Interviewer: One aspartate stands out on this target: a charged residue in a strand that is otherwise mostly greasy. A binder lying along that strand has to deal with it. Here are the two chains, each numbered from its first residue.
Target: MSNTMIMTRFAWAFIYAANALAGDIVIHLDDAAIPSRQVIRYQCDSNAPKLGLPDGPFQVEYINAGGNSLAVLPISGKPVIFANVLSGSGARYAAQQYIWWEAAGRSVSLTSDTLAGKVESICRRVNAK
Starting binder: SERPEFSADDLDSAASGSELLFRALDRVFGADENAALTAESETVDGNTVTLIVTYRRGDEVRRYRIILVRQ

A model of the two together, with the target as the first chain:
């Protein structure tokens, strides 16, 4: 009796908790350029694994829709979304403790805020291969 | 389920599109250094960008569809 009730409630609660409903976040763009997606390959220095980046080449996906600019980076095996933020120079993207920053001259870095004064990986664009 | 809504007035008052996206994330997720947003799928189709994303903060996991629509 109690096991059946417990199993039923666990299954019901497990289903709802595991299947949290997707909500919609709708952003209406006025007078924006046609949305675009661009993929760029990078190779970073030996600090990359310390920051959760692959130790070999990897791809970053840039998505632009109106004034919204996003970058998708592989952090610890997951496609983490970075949002563009105000920068005095270059393109700067933020997510969690991370800053992905492309300075003038095509140099790019990933820095961790938790380790921000201690760990930075310098990256460069590489050819598709 | 709860979802933020944006209007044309929100777009007019924002300094940039990136600022509007941050306002949406802040309303839904809050500023939290332990929170993560990951992309499950991305579709760019004409006037629309559709992202299926997973928000994770500790044991809290939510899935959202983020839709950026050109008027």
């Amino acid at each position: 009796m109690s096991n059946t009730m417990i199993m039923t409630r666990f299954a019901w609660a497990f289903i709802y908790a595991a299947n949290a409903l997707a909500g919609d976040i709708v952003i209406h763009l006025d007078d924006a350029a046609i949305p675009s997606r661009q993929v760029i390959r990078y190779q970073c220095d030996s600090n990359a694994p310390k920051l959760g980046l692959p130790d070999g080449p990897f791809q970053v996906e840039y998505i632009n829709a109106g004034g919204n600019s996003l970058a998708v980076l592989p952090i610890s095996g997951k496609p983490v979304i970075f949002a563009n933020v105000l920068s005095g120079s270059g393109a700067r993207y933020a997510a969690q403790q991370y800053i992905w920053w492309e300075a003038a001259g095509r140099s790019v870095s990933l820095t961790s805020d938790t380790l921000a004064g201690k760990v930075e990986s310098i990256c460069r664009r590489v050819n598709a291969k | 389920s709860e979802r933020p809504e944006f209007s044309a007035d929100d777009l007019d008052s924002a300094a940039s599109g990136s600022e509007l996206l941050f306002r949406a994330l802040d309303r839904v997720f809050g500023a939290d250094e332990n929170a993560a947003l990951t992309a499950e799928s991305e579709t760019v189709d004409g006037n629309t960008v559709t992202l299926i994303v997973t928000y994770r903060r500790g044991d809290e996991v939510r899935r959202y569809r983020i839709i950026l629509v050109r008027q």
What are we looking at?

Designer: The target is a periplasmic protein-like protein from Terriglobia, perhaps one domain of it. The aspartate is D24, in the target strand running from G23 to L29. The binder's strand 4 pairs with that strand backbone to backbone, and its R65 forms a salt bridge with D24. Binder strand 2 pairs with target residues P79 and I81, and helix 1 rests F22 on A83 and N84. Structures and verdicts here are all computed; nobody has measured binding. By "the parent" I mean the best design so far.

Interviewer: Start with R65L, in strand 4. Would that variant outcompete the parent for the target?

Designer: Plausibly not; it is predicted to lose. R65 pairs with G23 and I25 through its backbone, while its side chain packs on D24 and bridges to it. For L65 the model finds no placement it trusts, so there are no new contacts to read. A likely reason is that leucine has no charge to offer D24. The parent stays.

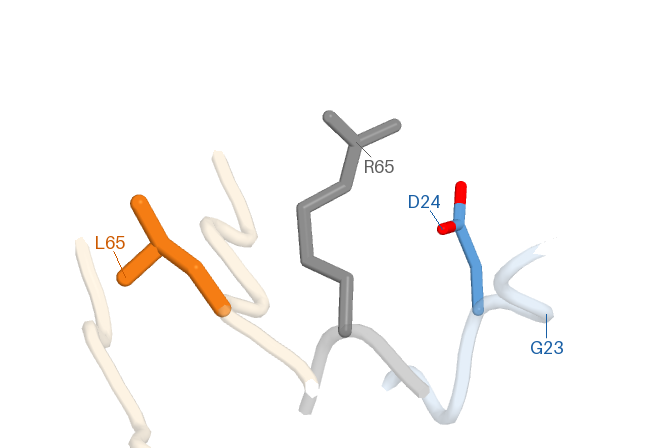
R65L, with the old side chain in gray, the new one in orange and target residues G23 and D24 in blue; the variant is laid onto the earlier design's pose. Here and below, any dashes link polar atoms that lie close in one sampled model; a bond that most other predictions lack is treated as absent in the text.

Interviewer: F6L, in strand 1. Helps, hurts, or neutral?

Designer: Neutral, by prediction. F6 only grazes the target's I25, and L6 has no lasting contact at all. Elsewhere, the binder's L68 gains packing on L29. Probably there is little at position 6 to lose. The edit isn't kept.

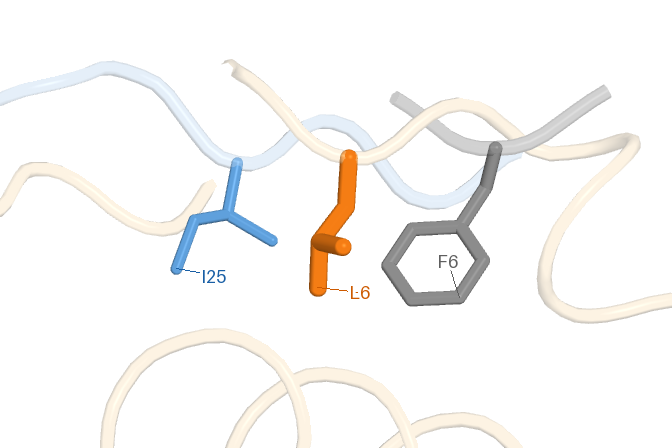
F6L beside target residue I25, with the old binder laid onto the new pose.

Interviewer: Now four edits together: F22Y in helix 1, A39R in strand 2, and I67V and L68I in strand 4. Is binding tightened or loosened?

Designer: Loosened, by the look of the prediction. In the parent, F22 packs on A83 and N84. A39 pairs with P79 and rests on I81. I67 pairs with I25 and I27 and covers V26, and L68 packs on I27, A65 and N68. The variant has no trustworthy pose, so none of these can be followed. A long, charged arginine facing I81 is one suspect, but nothing here separates the four. The parent stands.

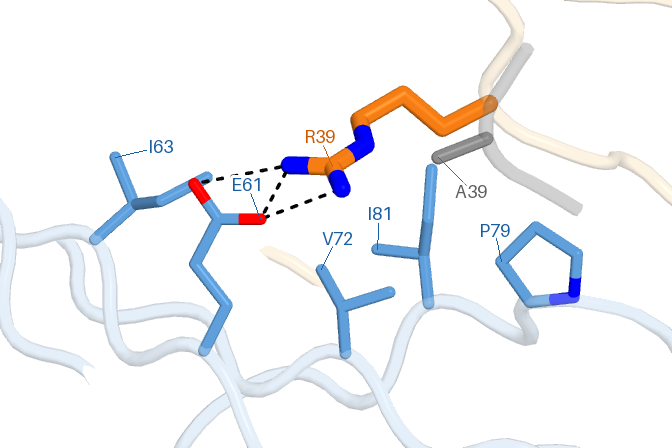
A39R among target residues E61, I63, V72, P79 and I81.

Interviewer: Would you tell me whether R3K, in strand 1, binds more tightly or more loosely than the parent?

Designer: Neither; it is expected to bind about as well. R3 just brushes D24, and K3 has no steady contact. The binder's R70 picks up packing on A32. The edit keeps the positive charge and gives up only a marginal touch, which may be why little changes. It isn't carried forward.

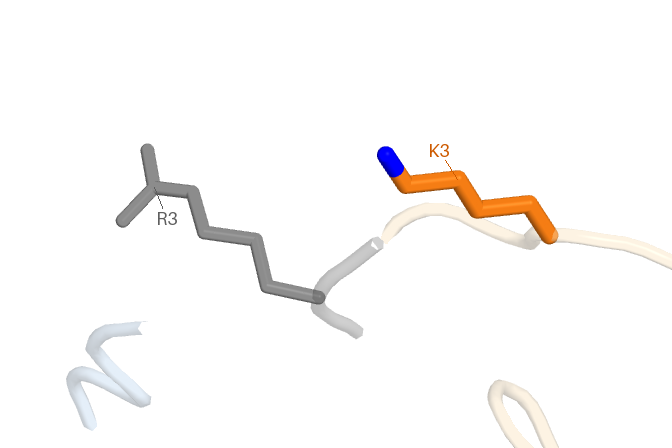
R3K, with the old binder laid onto the new pose; no target residue is close enough to be drawn.

Interviewer: E19Q, in the loop before helix 1. Would it outcompete the parent?

Designer: Yes, plausibly, and by a large predicted margin. E19 has no steady contact, and Q19 merely skims N68 and V85. The bigger changes are in strand 1: R3 and E5 now pack on V26, and P4 pairs with V26 through its backbone. The edit removes a negative charge, but the contacts don't show why that would matter so much. Q19 is carried forward, in a new parent.

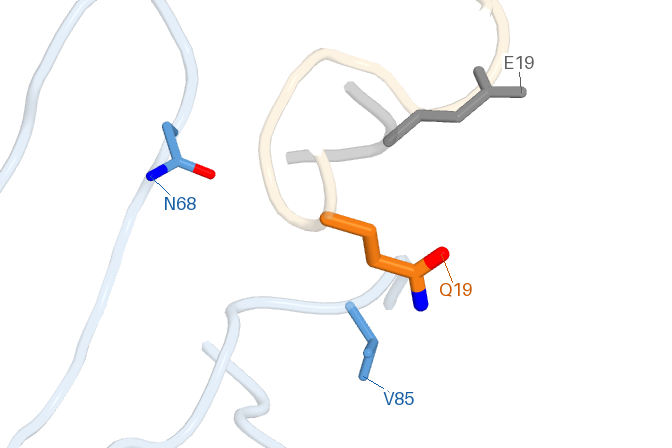
E19Q near target residues N68 and V85.

Interviewer: A35V, in the loop before strand 2. Helps, hurts, or neutral?

Designer: Hurts, according to the prediction. Both alanine and valine lightly touch the target's Q96. The binder's D9 also moves out of range of D30, which should be a relief if anything, since both are negative. So the contacts leave this loss unexplained. A35 stays.

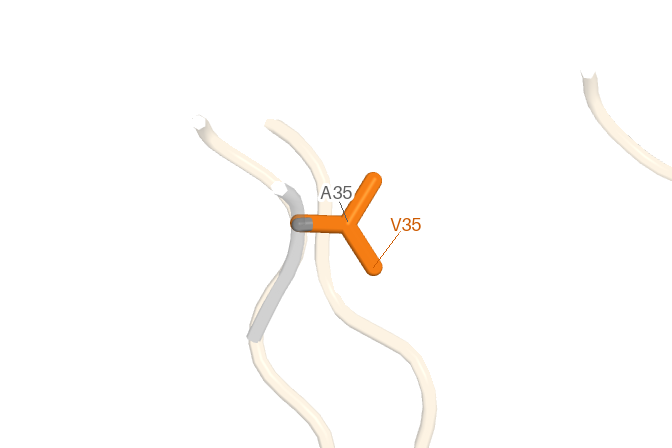
A35V, with no target residue close enough to be drawn.

Interviewer: With Y64L, in strand 4, is binding tightened or loosened?

Designer: Tightened, the model suggests. Y64 packs on A22, G23 and I25, while L64 makes only light contact with L21, A22 and G23. Away from the edit, the backbone of N34 gains a hydrogen bond to Q96. Perhaps a smaller side chain suits small neighbors like A22 and G23, though the lighter contact makes that tentative. L64 joins Q19 in the new parent.

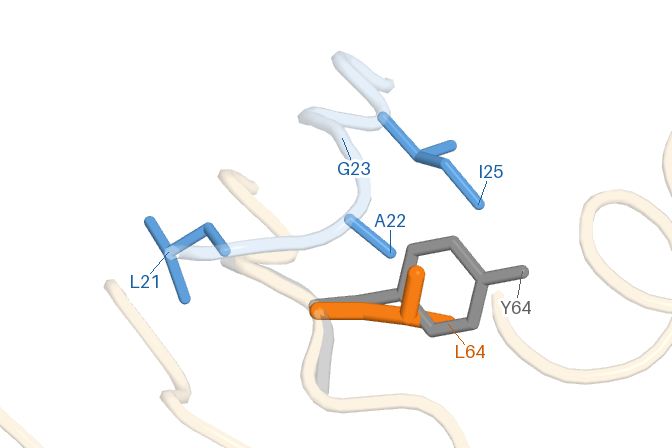
Y64L against target residues L21, A22, G23 and I25.

Interviewer: And E42V, in strand 2: tighter or looser than the parent?

Designer: Neither; the two are predicted to be about level. E42 packs on I63 but sits near E61, negative beside negative. V42 keeps the I63 contact, leaves that clash behind, and its backbone hydrogen-bonds to R37. Valine looks the better match for a greasy neighbor, yet no clear gain appears. The parent keeps E42.

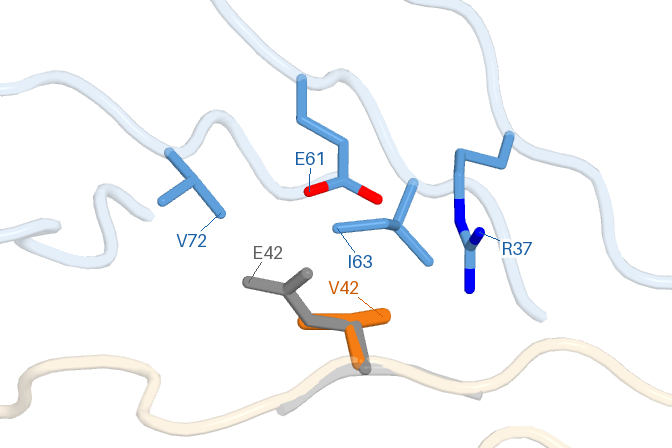
E42V with target residues R37, E61, I63 and V72.

Interviewer: Another set of four: P4Y in strand 1, E42V again, and I67R and V69I in strand 4. Would this variant outcompete the parent?

Designer: Yes, plausibly; it is predicted to be better. Y4 keeps the backbone pairing with V26, extends it to D24 and packs on I25. V42 again holds I63 and bonds to R37. R67 keeps its pairing with I25 and I27 but trades packing on V26 for a salt bridge with D24. I69 keeps its pairing with I27 and L29 and now covers V26 itself. Nearby, S1 packs on A22, E2 pairs with D24 and E5 reaches H28, while R3 leaves V26. A second positive charge at D24 is an appealing explanation, but the four arrive together, and only E42V has been seen alone, where it is neutral. All four are carried forward.

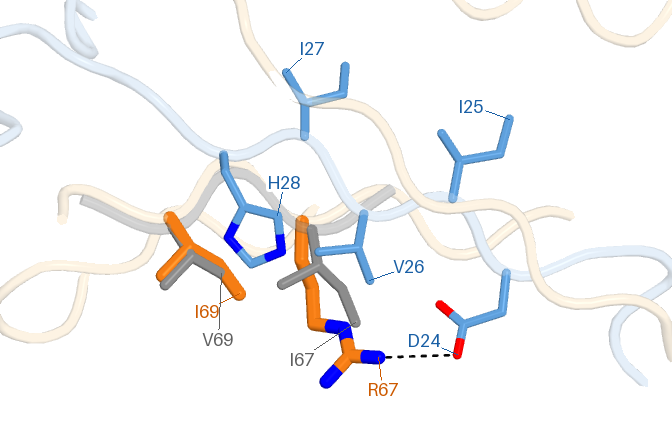
V69I and I67R over target residues D24, I25, V26, I27 and H28.

Interviewer: On that parent, E2Q and Y4W in strand 1, R70M in strand 4, and Q71L at the end of the chain. Helps, hurts, or neutral?

Designer: Neutral, as predicted. Q2 and W4 keep their backbone pairing, though W4 loses the packing on I25. R70 hydrogen-bonds to the backbones of A32 and A33 and packs from A32 to P35; M70 instead packs on L29, D31, A33, P35 and A65. L71 moves its pairing from L29 to D31 and packs on D30, D31 and A32. The binder's L68 loses L29 and A65. Probably the added greasy contact offsets what is lost. None of the four is kept.

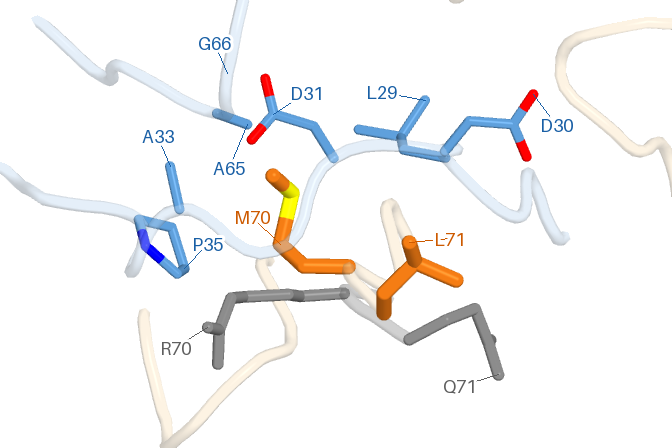
R70M and Q71L near target residues L29, D30, D31, A33, P35, A65 and G66.

Interviewer: Q71N alone, then. Tightened or loosened?

Designer: Seemingly neither, in the model. Q71 pairs with L29 through its backbone. N71 keeps that, and its side chain adds a hydrogen bond to the backbone of L29. The two side chains are both polar amides, so a small difference is unsurprising. Q71 stays.

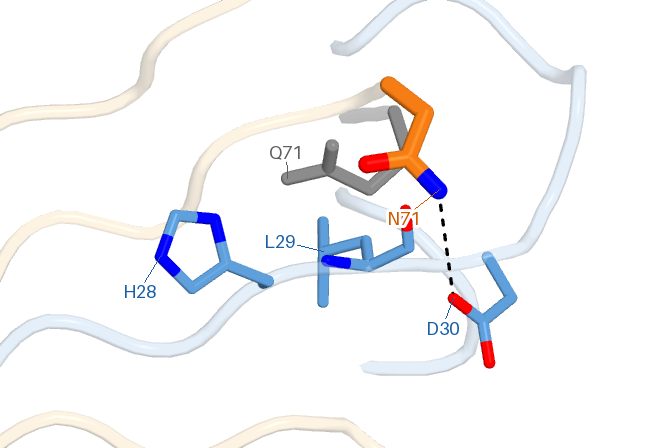
Q71N beside target residues H28, L29 and D30.

Interviewer: R3K again, now on the current parent. Tighter or looser?

Designer: Neither; it is expected to bind about equally well. R3 now packs on D24, and K3 only touches it. The positive charge survives, and R65 and R67 also serve D24, which may cushion the change. R3 stays.

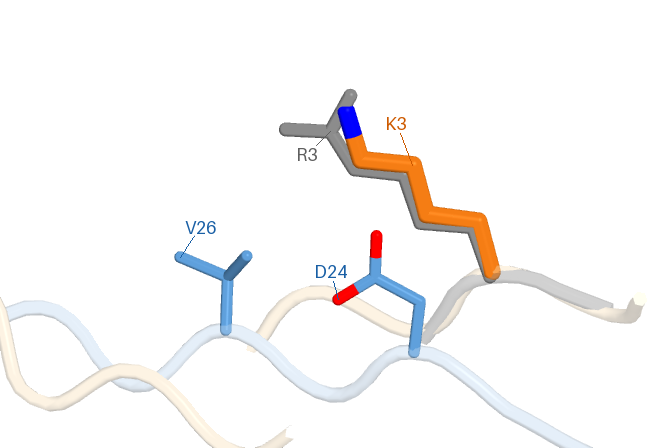
R3K near target residues D24 and V26.

Interviewer: A39L, in strand 2. Would it outcompete the parent?

Designer: Plausibly not; the prediction has them evenly matched. Both residues pair with P79 and pack on I81, and L39 also reaches V72. V42 gains R37. Against that, L20 loses N68, V49 loses I63 and R70 loses P35. Perhaps the extra greasy contact is cancelled by those losses. A39 remains.

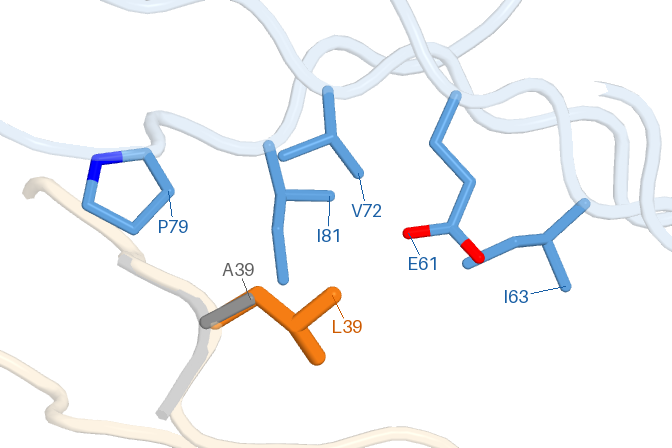
A39L facing target residues E61, I63, V72, P79 and I81.

Interviewer: S18H, in the loop before helix 1. Helps, hurts, or neutral?

Designer: Neutral, by prediction. S18 packs on N68 and hydrogen-bonds to N84, including its backbone. H18 lightly touches G67, N84 and L86 instead. That looks like a poorer set of contacts, and they don't explain why the variant holds level. S18 stays.

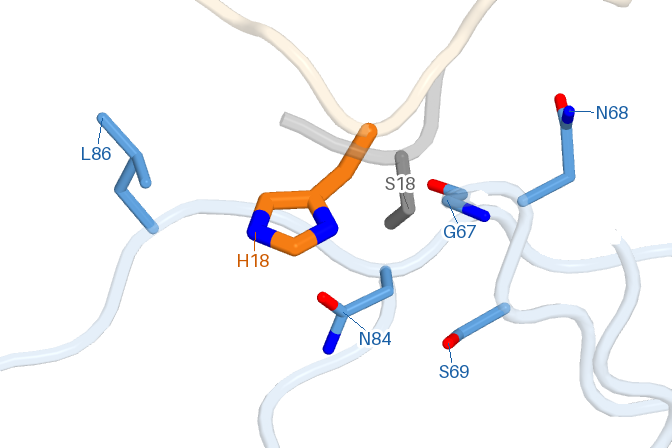
S18H around target residues G67, N68, S69, N84 and L86.

Interviewer: D9S, in the loop after strand 1. Tightened or loosened?

Designer: Seemingly neither, on the prediction. D9 sits near D30, like charge beside like charge; S9 just grazes D30. Removing the repulsion appears to be worth little here. D9 stays.

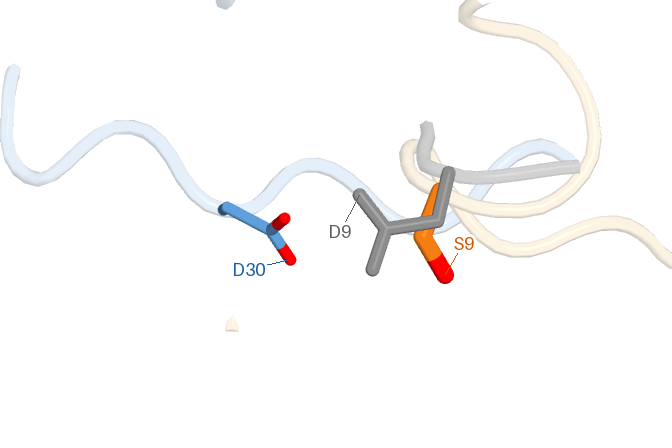
D9S next to target residue D30.

Interviewer: L20Y, in helix 1. More tightly or more loosely than the parent?

Designer: Neither; it is modelled as binding about as well. L20 packs on I27 and N68, and its backbone hydrogen-bonds to N68. Y20 loses that bond and packs on L29 and N68. Tyrosine's large ring can still cover a greasy neighbor, which may be why it is tolerated. L20 stays.

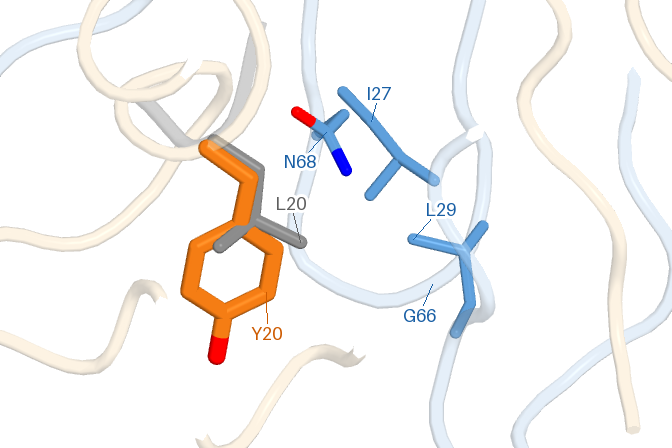
L20Y with target residues I27, L29, G66 and N68.

Interviewer: Four more: A8D in the loop after strand 1, A36L in strand 2, and R62N and I66Y in strand 4. Would that variant outcompete the parent?

Designer: No, plausibly it would lose. D8 keeps the backbone pairing with H28 but lands near D30, another negative charge. L36 goes from grazing Q96 to packing on V80 and Q96, N62 still packs on A22, and Y66 packs on I25. V28 and V53 gain I25 and I81. Strand 1 weakens, though: S1 loses A22, Y4 loses I25 and E5 loses H28. The repulsion at D30 may contribute, but the edits can't be told apart. The parent stands.

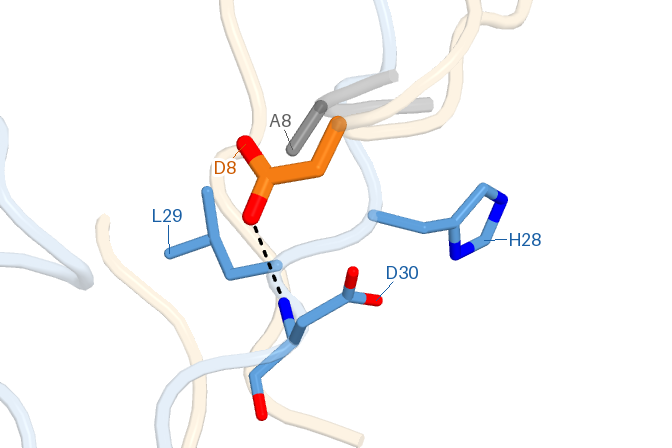
A8D near target residues H28, L29 and D30.

Interviewer: And R3K with F6M, both in strand 1, plus L20N in helix 1 and L37Y in strand 2. Helps, hurts, or neutral?

Designer: Hurts, by prediction. K3 loses D24. F6 in this parent packs on I25 and pairs with V26 and H28, and M6 does none of that. N20 drops everything L20 holds. Y37 keeps its pairing with I81 but not the packing. S16 and S18 gain contacts around L86, S69 and A83, while E5 leaves V26 and A24 leaves I27. Polar asparagine is a poor substitute for leucine against I27, but the blame can't be divided; only R3K has been seen alone, and it is neutral. Nothing is kept.

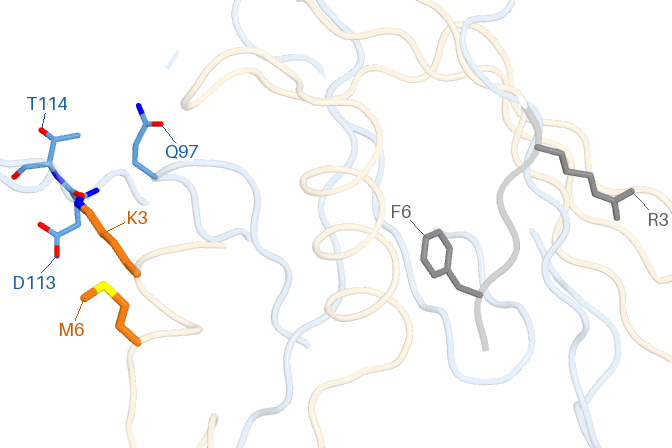
R3K and F6M near target residues Q97, D113 and T114, with the old binder laid onto the new pose.

Interviewer: So which design ends up on top?

Designer: The parent carrying E19Q, Y64L, P4Y, E42V, I67R and V69I. It is predicted to be far better than the start, with a confident modelled interface.
Final binder: SERYEFSADDLDSAASGSQLLFRALDRVFGADENAALTAESVTVDGNTVTLIVTYRRGDEVRRLRIRLIRQ

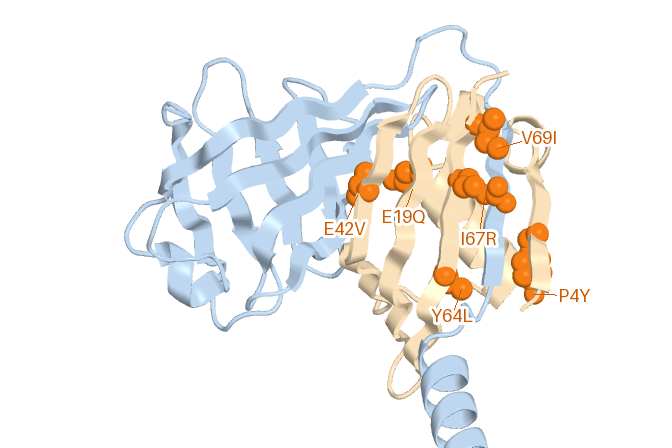
The whole final complex, target in pale blue and binder in pale orange, with the side chains that differ from the start as orange spheres.

Interviewer: What does this target want from a binder?

Designer: The predictions favor two strands along G23 to L29. Strand 4 pairs there through R65, R67 and I69, and strand 1 through E2, Y4, F6 and A8. Strand 2 adds pairing with P79 and I81 through A39 and L37.

At D24, keep positive charge. R65 is the clearest case, because losing it alone hurts. R67 arrives in a winning group, so its share is unknown, and position 3 accepts lysine in place of arginine.

Greasy side chains suit I25, V26, I27, I63 and I81. Leucine beats tyrosine at 64. Position 20 accepts tyrosine, while asparagine appears only in a losing group. Position 39 accepts leucine, and arginine there also comes only in a losing group. Valine at 42 is safe rather than proven helpful.

Take glutamine over glutamate at 19, even without a clear reason, and avoid valine at 35. Be wary of new negative charge near D30, though removing D9 gains nothing. Positions 18 and 71 tolerate the single changes tried, so they look like poor places to seek a large gain.